# Fitting a nanobody to the helices and strand of RelE

The site on the addiction module toxin RelE poses a problem of mixed chemistry. Two helices and a neighboring strand present hydrophobic side chains among lysines and acidic residues, so a binder has to cover nonpolar surface while leaving each charge a partner or access to water. The structures and binding effects here come from a structure prediction model, so they are plausible estimates and not measurements.

Target sequence: MFVLKPTNQFDKDIKLMKKRSAKNINLIKDFLFKLEIDGVSGIDKKHRPHKLVGNYKDNWEAHIKPDLLIIWFEITEEKEIILLRVGTHSDLF

Starting nanobody (VHH): QLQLVESGGGLVQAGGSMRLSCAASRNIDLYSMGWHRQAPGKQRELVAKIFSGLELMADSVKGRFTISRDNTKNTVYLQMNSLKVEDTAVYYCAASHVYEGRTYWGQGTQVTVSS

Numbering is sequential along each chain and follows no antibody scheme. Each mutant is made from, and compared with, the working design, meaning the best one so far.

## CDR2 along the target helices

The first mutation is K49->H, at a binder lysine that lies against target E36 and forms a salt bridge with it. One would expect this mutant to bind more tightly than the starting design. H49 stays against E36 and hydrogen-bonds to it, while binder E100 loses a backbone hydrogen bond to target K5. A compact ring may satisfy the acid with less cost in flexibility than a long lysine. H49 is carried forward.

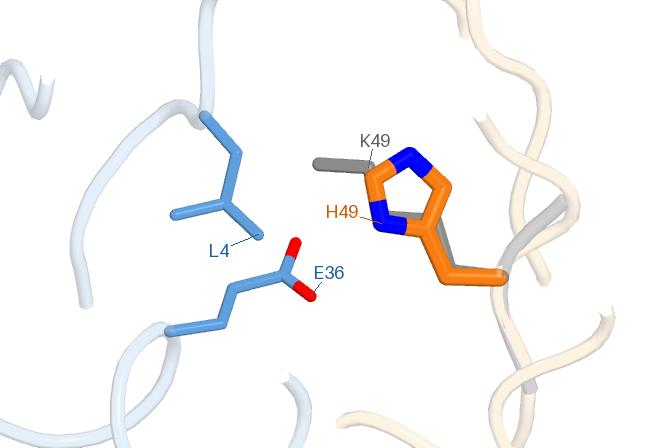
K49->H beside target L4 and E36, with the old side chain in gray, the new one in orange and target residues in blue. Here and below, any dashes link polar atoms that lie close in one sampled model; only those that persist from model to model count as bonds in the text.

Binder L54 nestles against target I14, I25 and K29. Once L54->S is made, the predicted interaction is severely undermined. The mutant has no reliable bound model, so its contacts are unknown, but serine presumably offers too little nonpolar surface to cover the two isoleucines. Leucine stays.

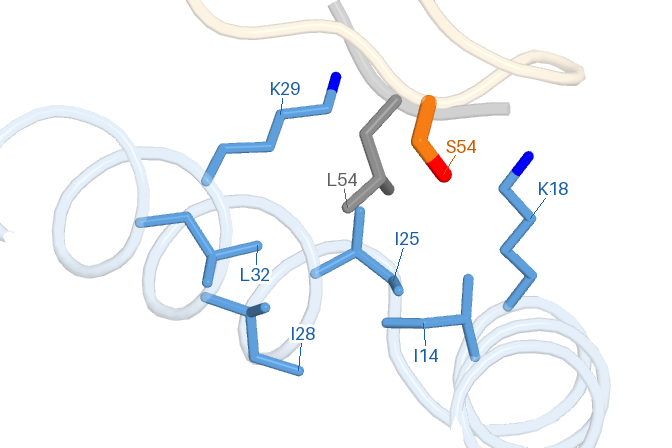
L54->S, laid onto the earlier design's pose, among target I14, K18, I25, I28, K29 and L32.

## CDR3 beside the target strand

Binder E100 now only grazes target K5. Adding E100->S should make predicted binding tighter. The serine has only faint contact with target K5 and E80, so no new bond explains the gain. A small, neutral polar residue may be more comfortable than an acid near E80. S100 joins H49 in the working design.

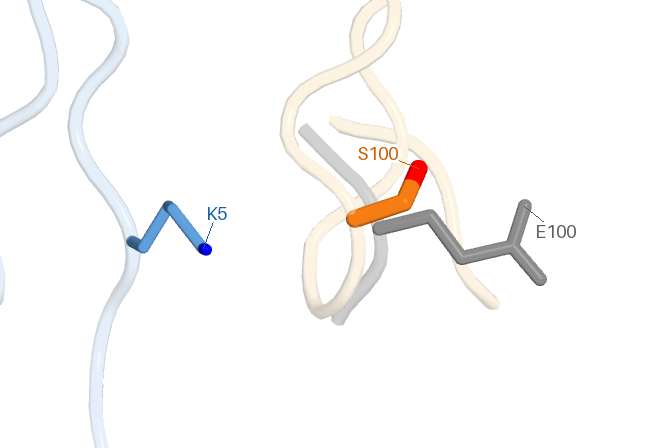
E100->S next to target K5.

## The nonpolar side chains of CDR2

L56->T replaces a binder leucine that rests on K29, L32 and F33 of a target helix. One would expect the mutant to bind far more weakly than the working design. T56 keeps K29 and F33 but no longer reaches L32. Elsewhere, binder D59 gains a salt bridge to target K34, and binder L46 loses target I37. The shorter, more polar side chain probably leaves a gap that the new charge pair cannot offset. L56 is retained.

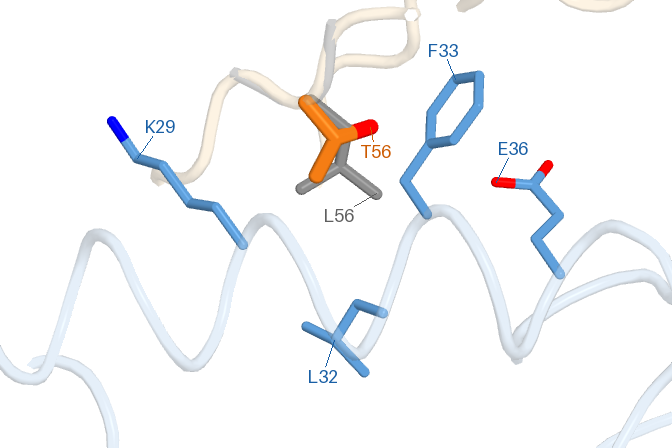
L56->T against target K29, L32, F33 and E36.

Binder F51 sits against target L4, P6 and L83. With F51->I in place, the modelled interaction is greatly strengthened. Isoleucine keeps L4 and P6 and gives up L83, while its neighbor S52 gains contact with target F10. The smaller hydrophobic side chain may let the loop settle more closely than an aromatic ring allows. The working design now carries H49, I51 and S100.

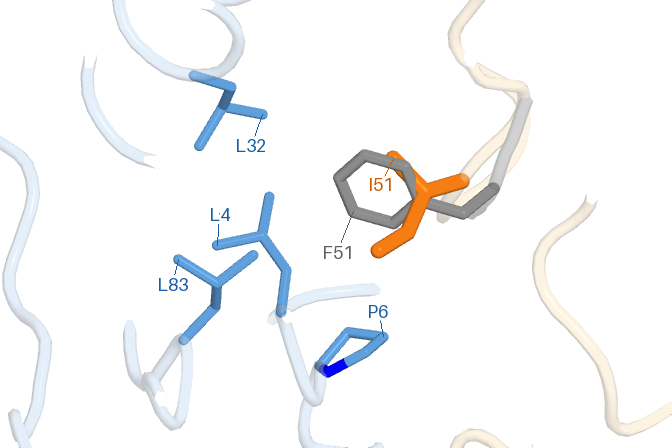
F51->I among target L4, P6, L32 and L83.

## CDR3 and the target's N-terminal segment

Binder V98 lightly brushes target K5 and P6. Adding V98->R should leave predicted binding about the same. Arginine lies against P6, hydrogen-bonds to its backbone and forms a salt bridge with target D11. The cost of ordering and partly dehydrating a long, charged side chain may cancel what these contacts offer. V98 stays.

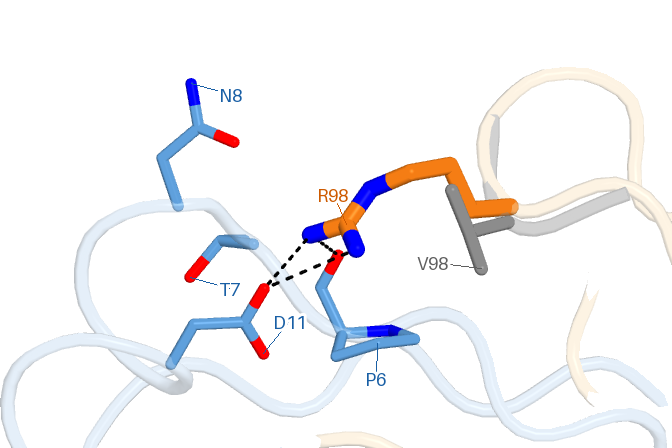
V98->R near target P6, T7, N8 and D11.

T103->W enlarges a binder residue that has only marginal contact with target V3. The expectation is weaker binding than in the working design. Tryptophan covers target M1 and V3, but binder framework residue L46 loses its contacts with target M1 and I37. The ring seems to gain its place at the expense of existing packing, and it is not kept.

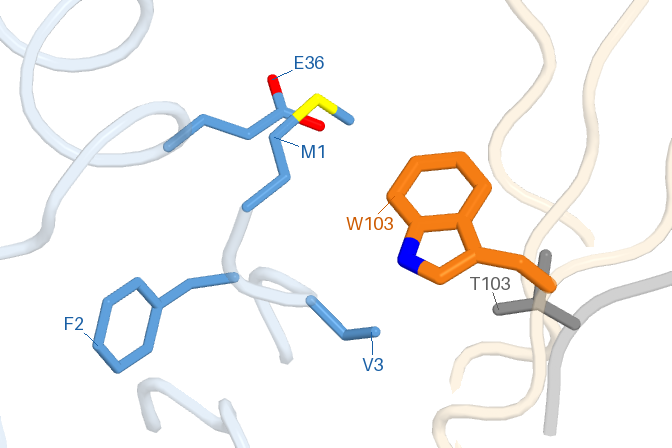
T103->W beside target M1, F2, V3 and E36.

Binder G101 just skims target V3 and K5. Once G101->K is made, the computed interaction is weakened. Lysine reaches target E78 and E80, forming a salt bridge with E78, and the backbone hydrogen bond to target K5 shifts from binder Y99 to S100. That shift suggests that glycine permits a loop shape worth more than the added charge pair. G101 remains.

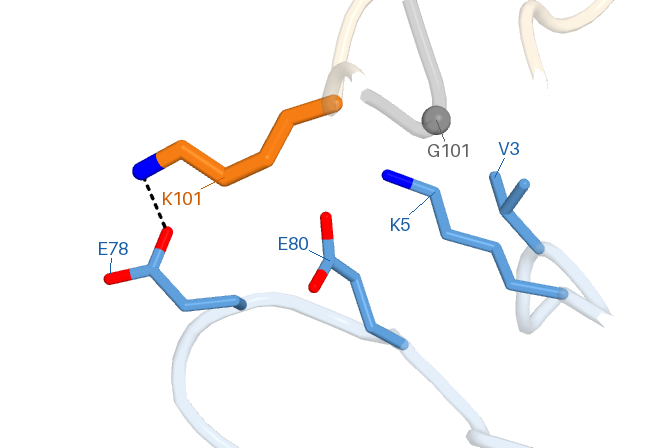
G101->K with target V3, K5, E78 and E80.

Binder S96 lies at the very edge of contact with target V3. Adding S96->T is predicted to make little difference to binding. Threonine touches V3 just as lightly, so its extra methyl group apparently finds nothing to fill or disturb. The working design keeps serine.

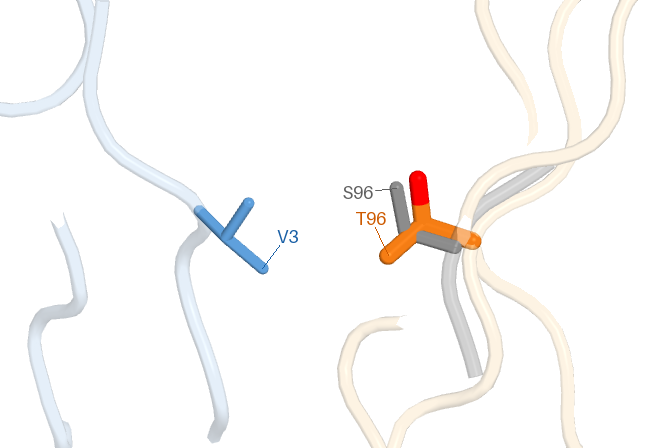
S96->T next to target V3.

## CDR2 near target F33 and E36

H49->Y exchanges the binder histidine that touches and hydrogen-bonds to target E36. One would expect this mutant to hold the target more weakly than the working design does. Tyrosine still leans on E36, but the hydrogen bond disappears, as does the contact of binder L46 with target I37. Histidine probably places a donor at a more suitable distance than either the longer tyrosine or lysine, and it stays.

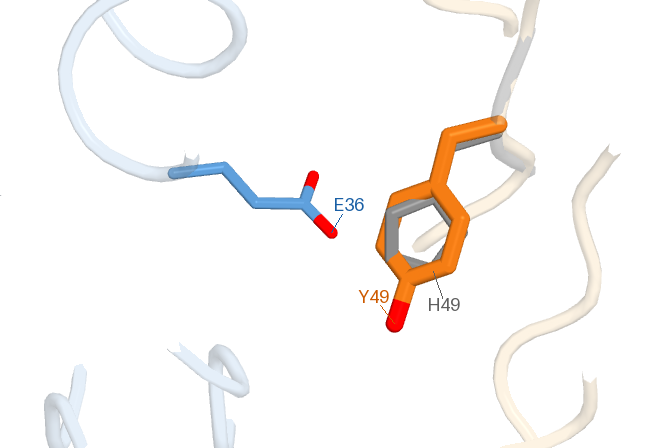
H49->Y facing target E36.

Binder M57 makes only glancing contact with target F33. After M57->Y, the predicted interaction is essentially preserved. Tyrosine engages F33 no more than methionine does, which suggests that this side chain contributes little to the interface. The mutation is not carried forward.

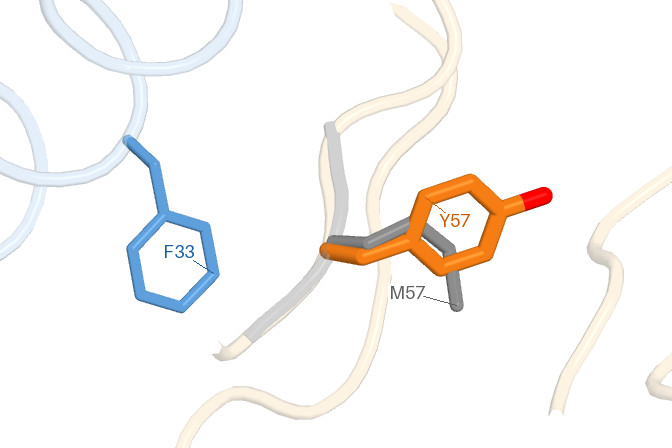
M57->Y near target F33.

## The loops around target P6, D11 and I14

V98->W alters the binder valine that sits loosely beside target K5 and P6. This mutation should make modelled binding much weaker. Tryptophan lies against P6, while binder E55 loses its salt bridge with target K29. Since the long but flexible arginine is tolerated here, rigid bulk is the likelier problem, perhaps because it shifts the nanobody on the target. Valine is retained.

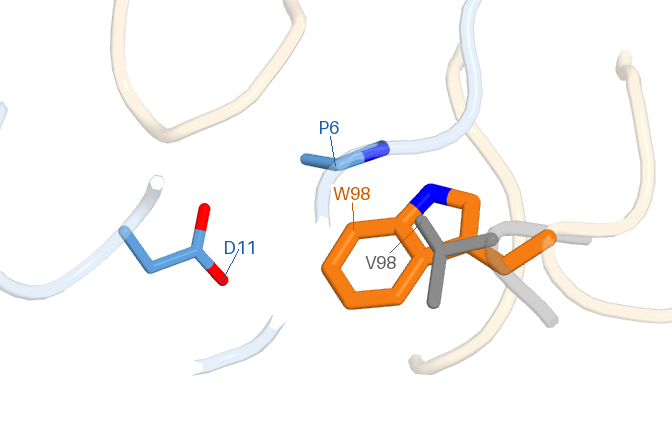
V98->W beside target P6 and D11.

L54->H puts a polar ring where the binder leucine meets target I14, I25 and K29. One would expect far weaker binding than with the working design. No dependable pose emerges. Histidine has more bulk than serine, but its nitrogens would probably find few partners against isoleucines. L54 stays.

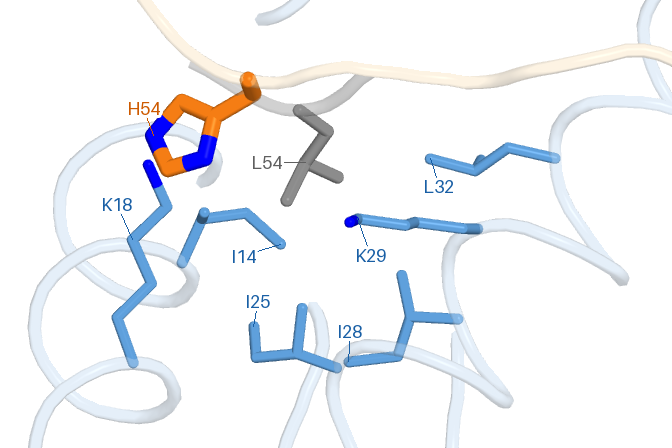
L54->H, superimposed on the earlier design's pose, with target I14, K18, I25, I28, K29 and L32.

Binder S52 touches target F10 and hydrogen-bonds to target D11. Once S52->N is made, the predicted interaction is badly undermined. Asparagine keeps a hydrogen bond to D11 but loses F10. Further along the loop, binder G53 loses its backbone hydrogen bond to target K18, and L54 loses target I25. The larger side chain likely pushes this whole turn out of place, so serine is kept.

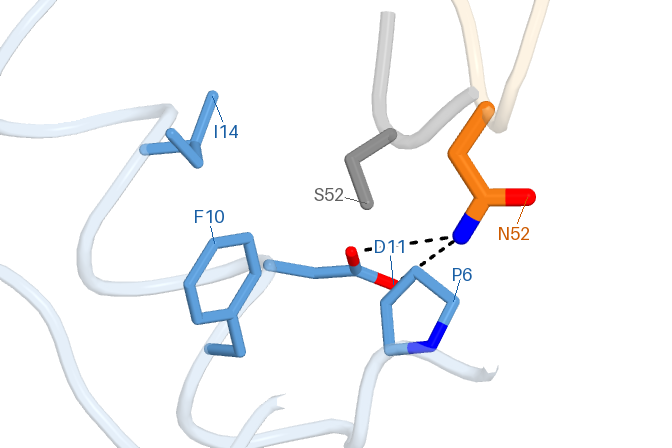
S52->N among target P6, F10, D11 and I14.

L54->E introduces an acid in place of the binder leucine lying on target I14, I25 and K29. Adding it should make computed binding far weaker. The mutant cannot be placed on the target with confidence. Although target lysines are nearby, the carboxylate would presumably have to shed water against nonpolar side chains. The working design is unchanged.

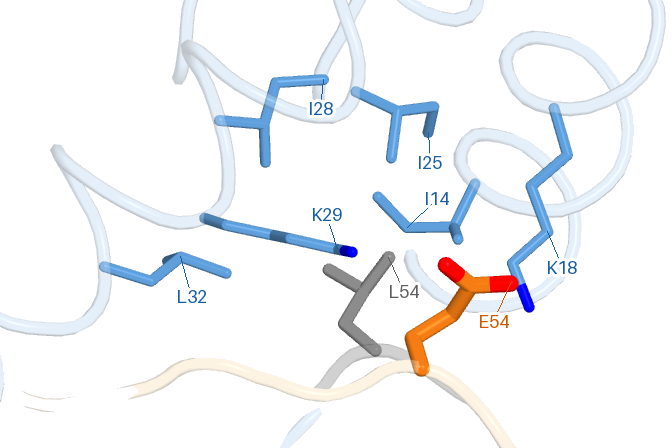
L54->E, laid onto the earlier design's pose, near target I14, K18, I25, I28, K29 and L32.

## CDR2 across the strand and helices

I51->Y replaces the binder isoleucine that covers target L4 and P6. One would expect this mutant to bind much more weakly than the working design. Its pose is too uncertain to assign contacts. Both phenylalanine and tyrosine fare far worse than isoleucine here, consistent with a space that suits a compact aliphatic group. I51 remains.

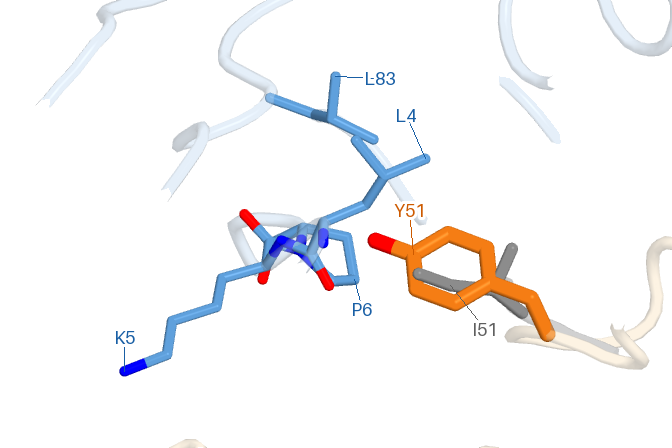
I51->Y, overlaid on the earlier design's pose, with target L4, K5, P6 and L83.

Binder L56 spans target K29, L32 and F33. Once L56->I is made, the modelled interaction is weakened. Isoleucine touches the same residues, so the contacts alone do not explain the loss. Branching next to the backbone, a feature shared with threonine, may fit this helix less well, with isoleucine's greater nonpolar surface limiting the damage. Leucine is kept.

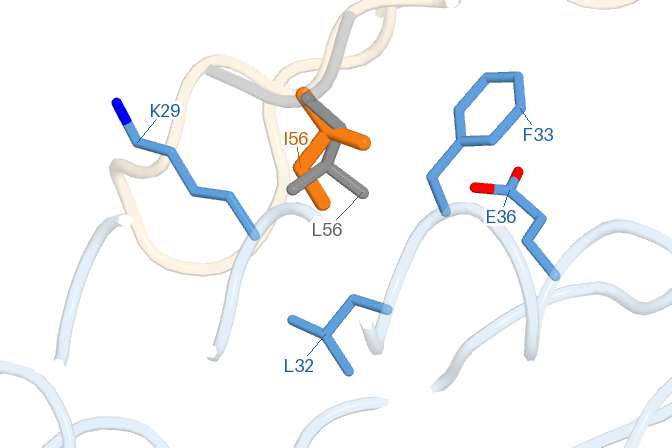
L56->I against target K29, L32, F33 and E36.

L54->Y brings a large aromatic side chain to the binder position that contacts target I14, I25 and K29. The mutation should make predicted binding far weaker. No trustworthy bound arrangement is found. Taken with serine, histidine and glutamate, this suggests that the site depends on both the shape and the nonpolar character of leucine, which stays.

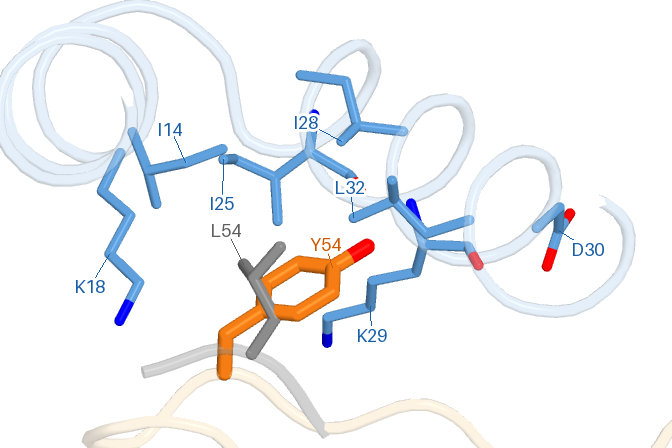
L54->Y, placed on the earlier design's pose, among target I14, K18, I25, I28, K29, D30 and L32.

## CDR3 at target K5

S100->V changes the binder serine that lightly touches target K5 and E80. One would expect the mutant to bind more weakly than the working design. V100 makes a backbone hydrogen bond to K5, so the contacts offer no clear reason for the decline. This lightly engaged position may prefer a small, easily hydrated, neutral residue to either valine or glutamate. S100 is retained.

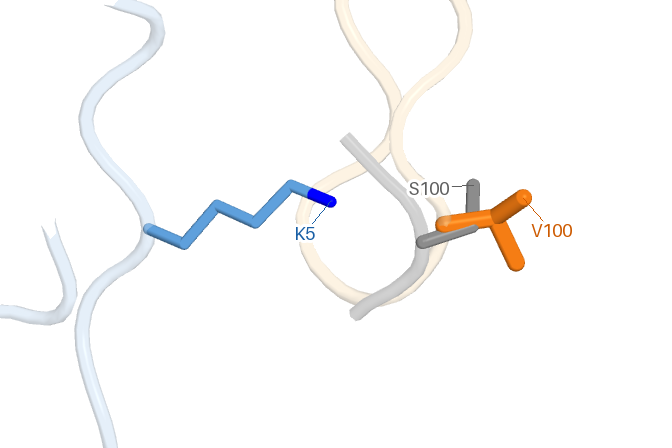
S100->V next to target K5.

## The whole interface

The best design of the series combines K49->H, F51->I and E100->S. It is predicted to bind far more tightly than the starting nanobody, and its interface is modelled with confidence.

Final sequence: QLQLVESGGGLVQAGGSMRLSCAASRNIDLYSMGWHRQAPGKQRELVAHIISGLELMADSVKGRFTISRDNTKNTVYLQMNSLKVEDTAVYYCAASHVYSGRTYWGQGTQVTVSS

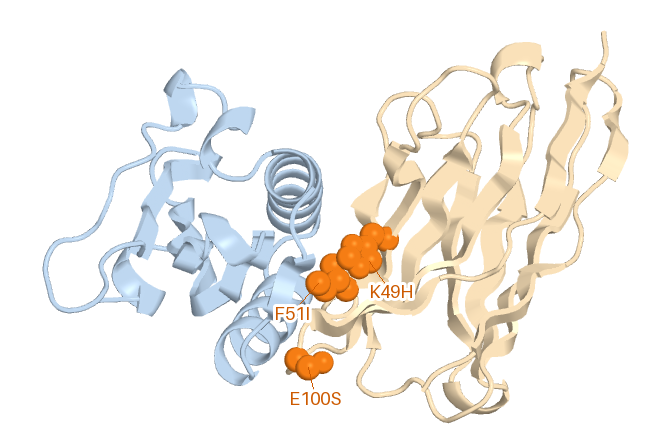
The final complex, with the target in pale blue, the binder in pale orange and the side chains that differ from the start as orange spheres.

The predictions favor an interface carried by aliphatic side chains in CDR2: I51 on target L4 and P6, L54 on target I14, I25 and K29, and L56 on target K29, L32 and F33. Binder H36, L46 and A58 extend the packing toward target M1, F33 and I37, though no mutant tests them.

Around this core, the predictions favor compact polar residues, with histidine at binder position 49 for target E36 and serine at 52 for target F10 and D11. The model also contains backbone hydrogen bonds from binder G53 and Y99 to target K18 and K5, and salt bridges from binder E55 and K62 to target K29 and D30, respectively. In CDR3, serine is preferred at 100 and glycine at 101.

The changes to avoid in the binder, according to these predictions, are aromatic rings at 51, polar, charged or aromatic replacements at 54, branching next to the backbone at 56, tyrosine at 49, asparagine at 52 and tryptophan at 98 or 103. None of the mutants that add a salt bridge improves predicted binding, so this target appears to reward a close fit of modest side chains more than extra charge pairs.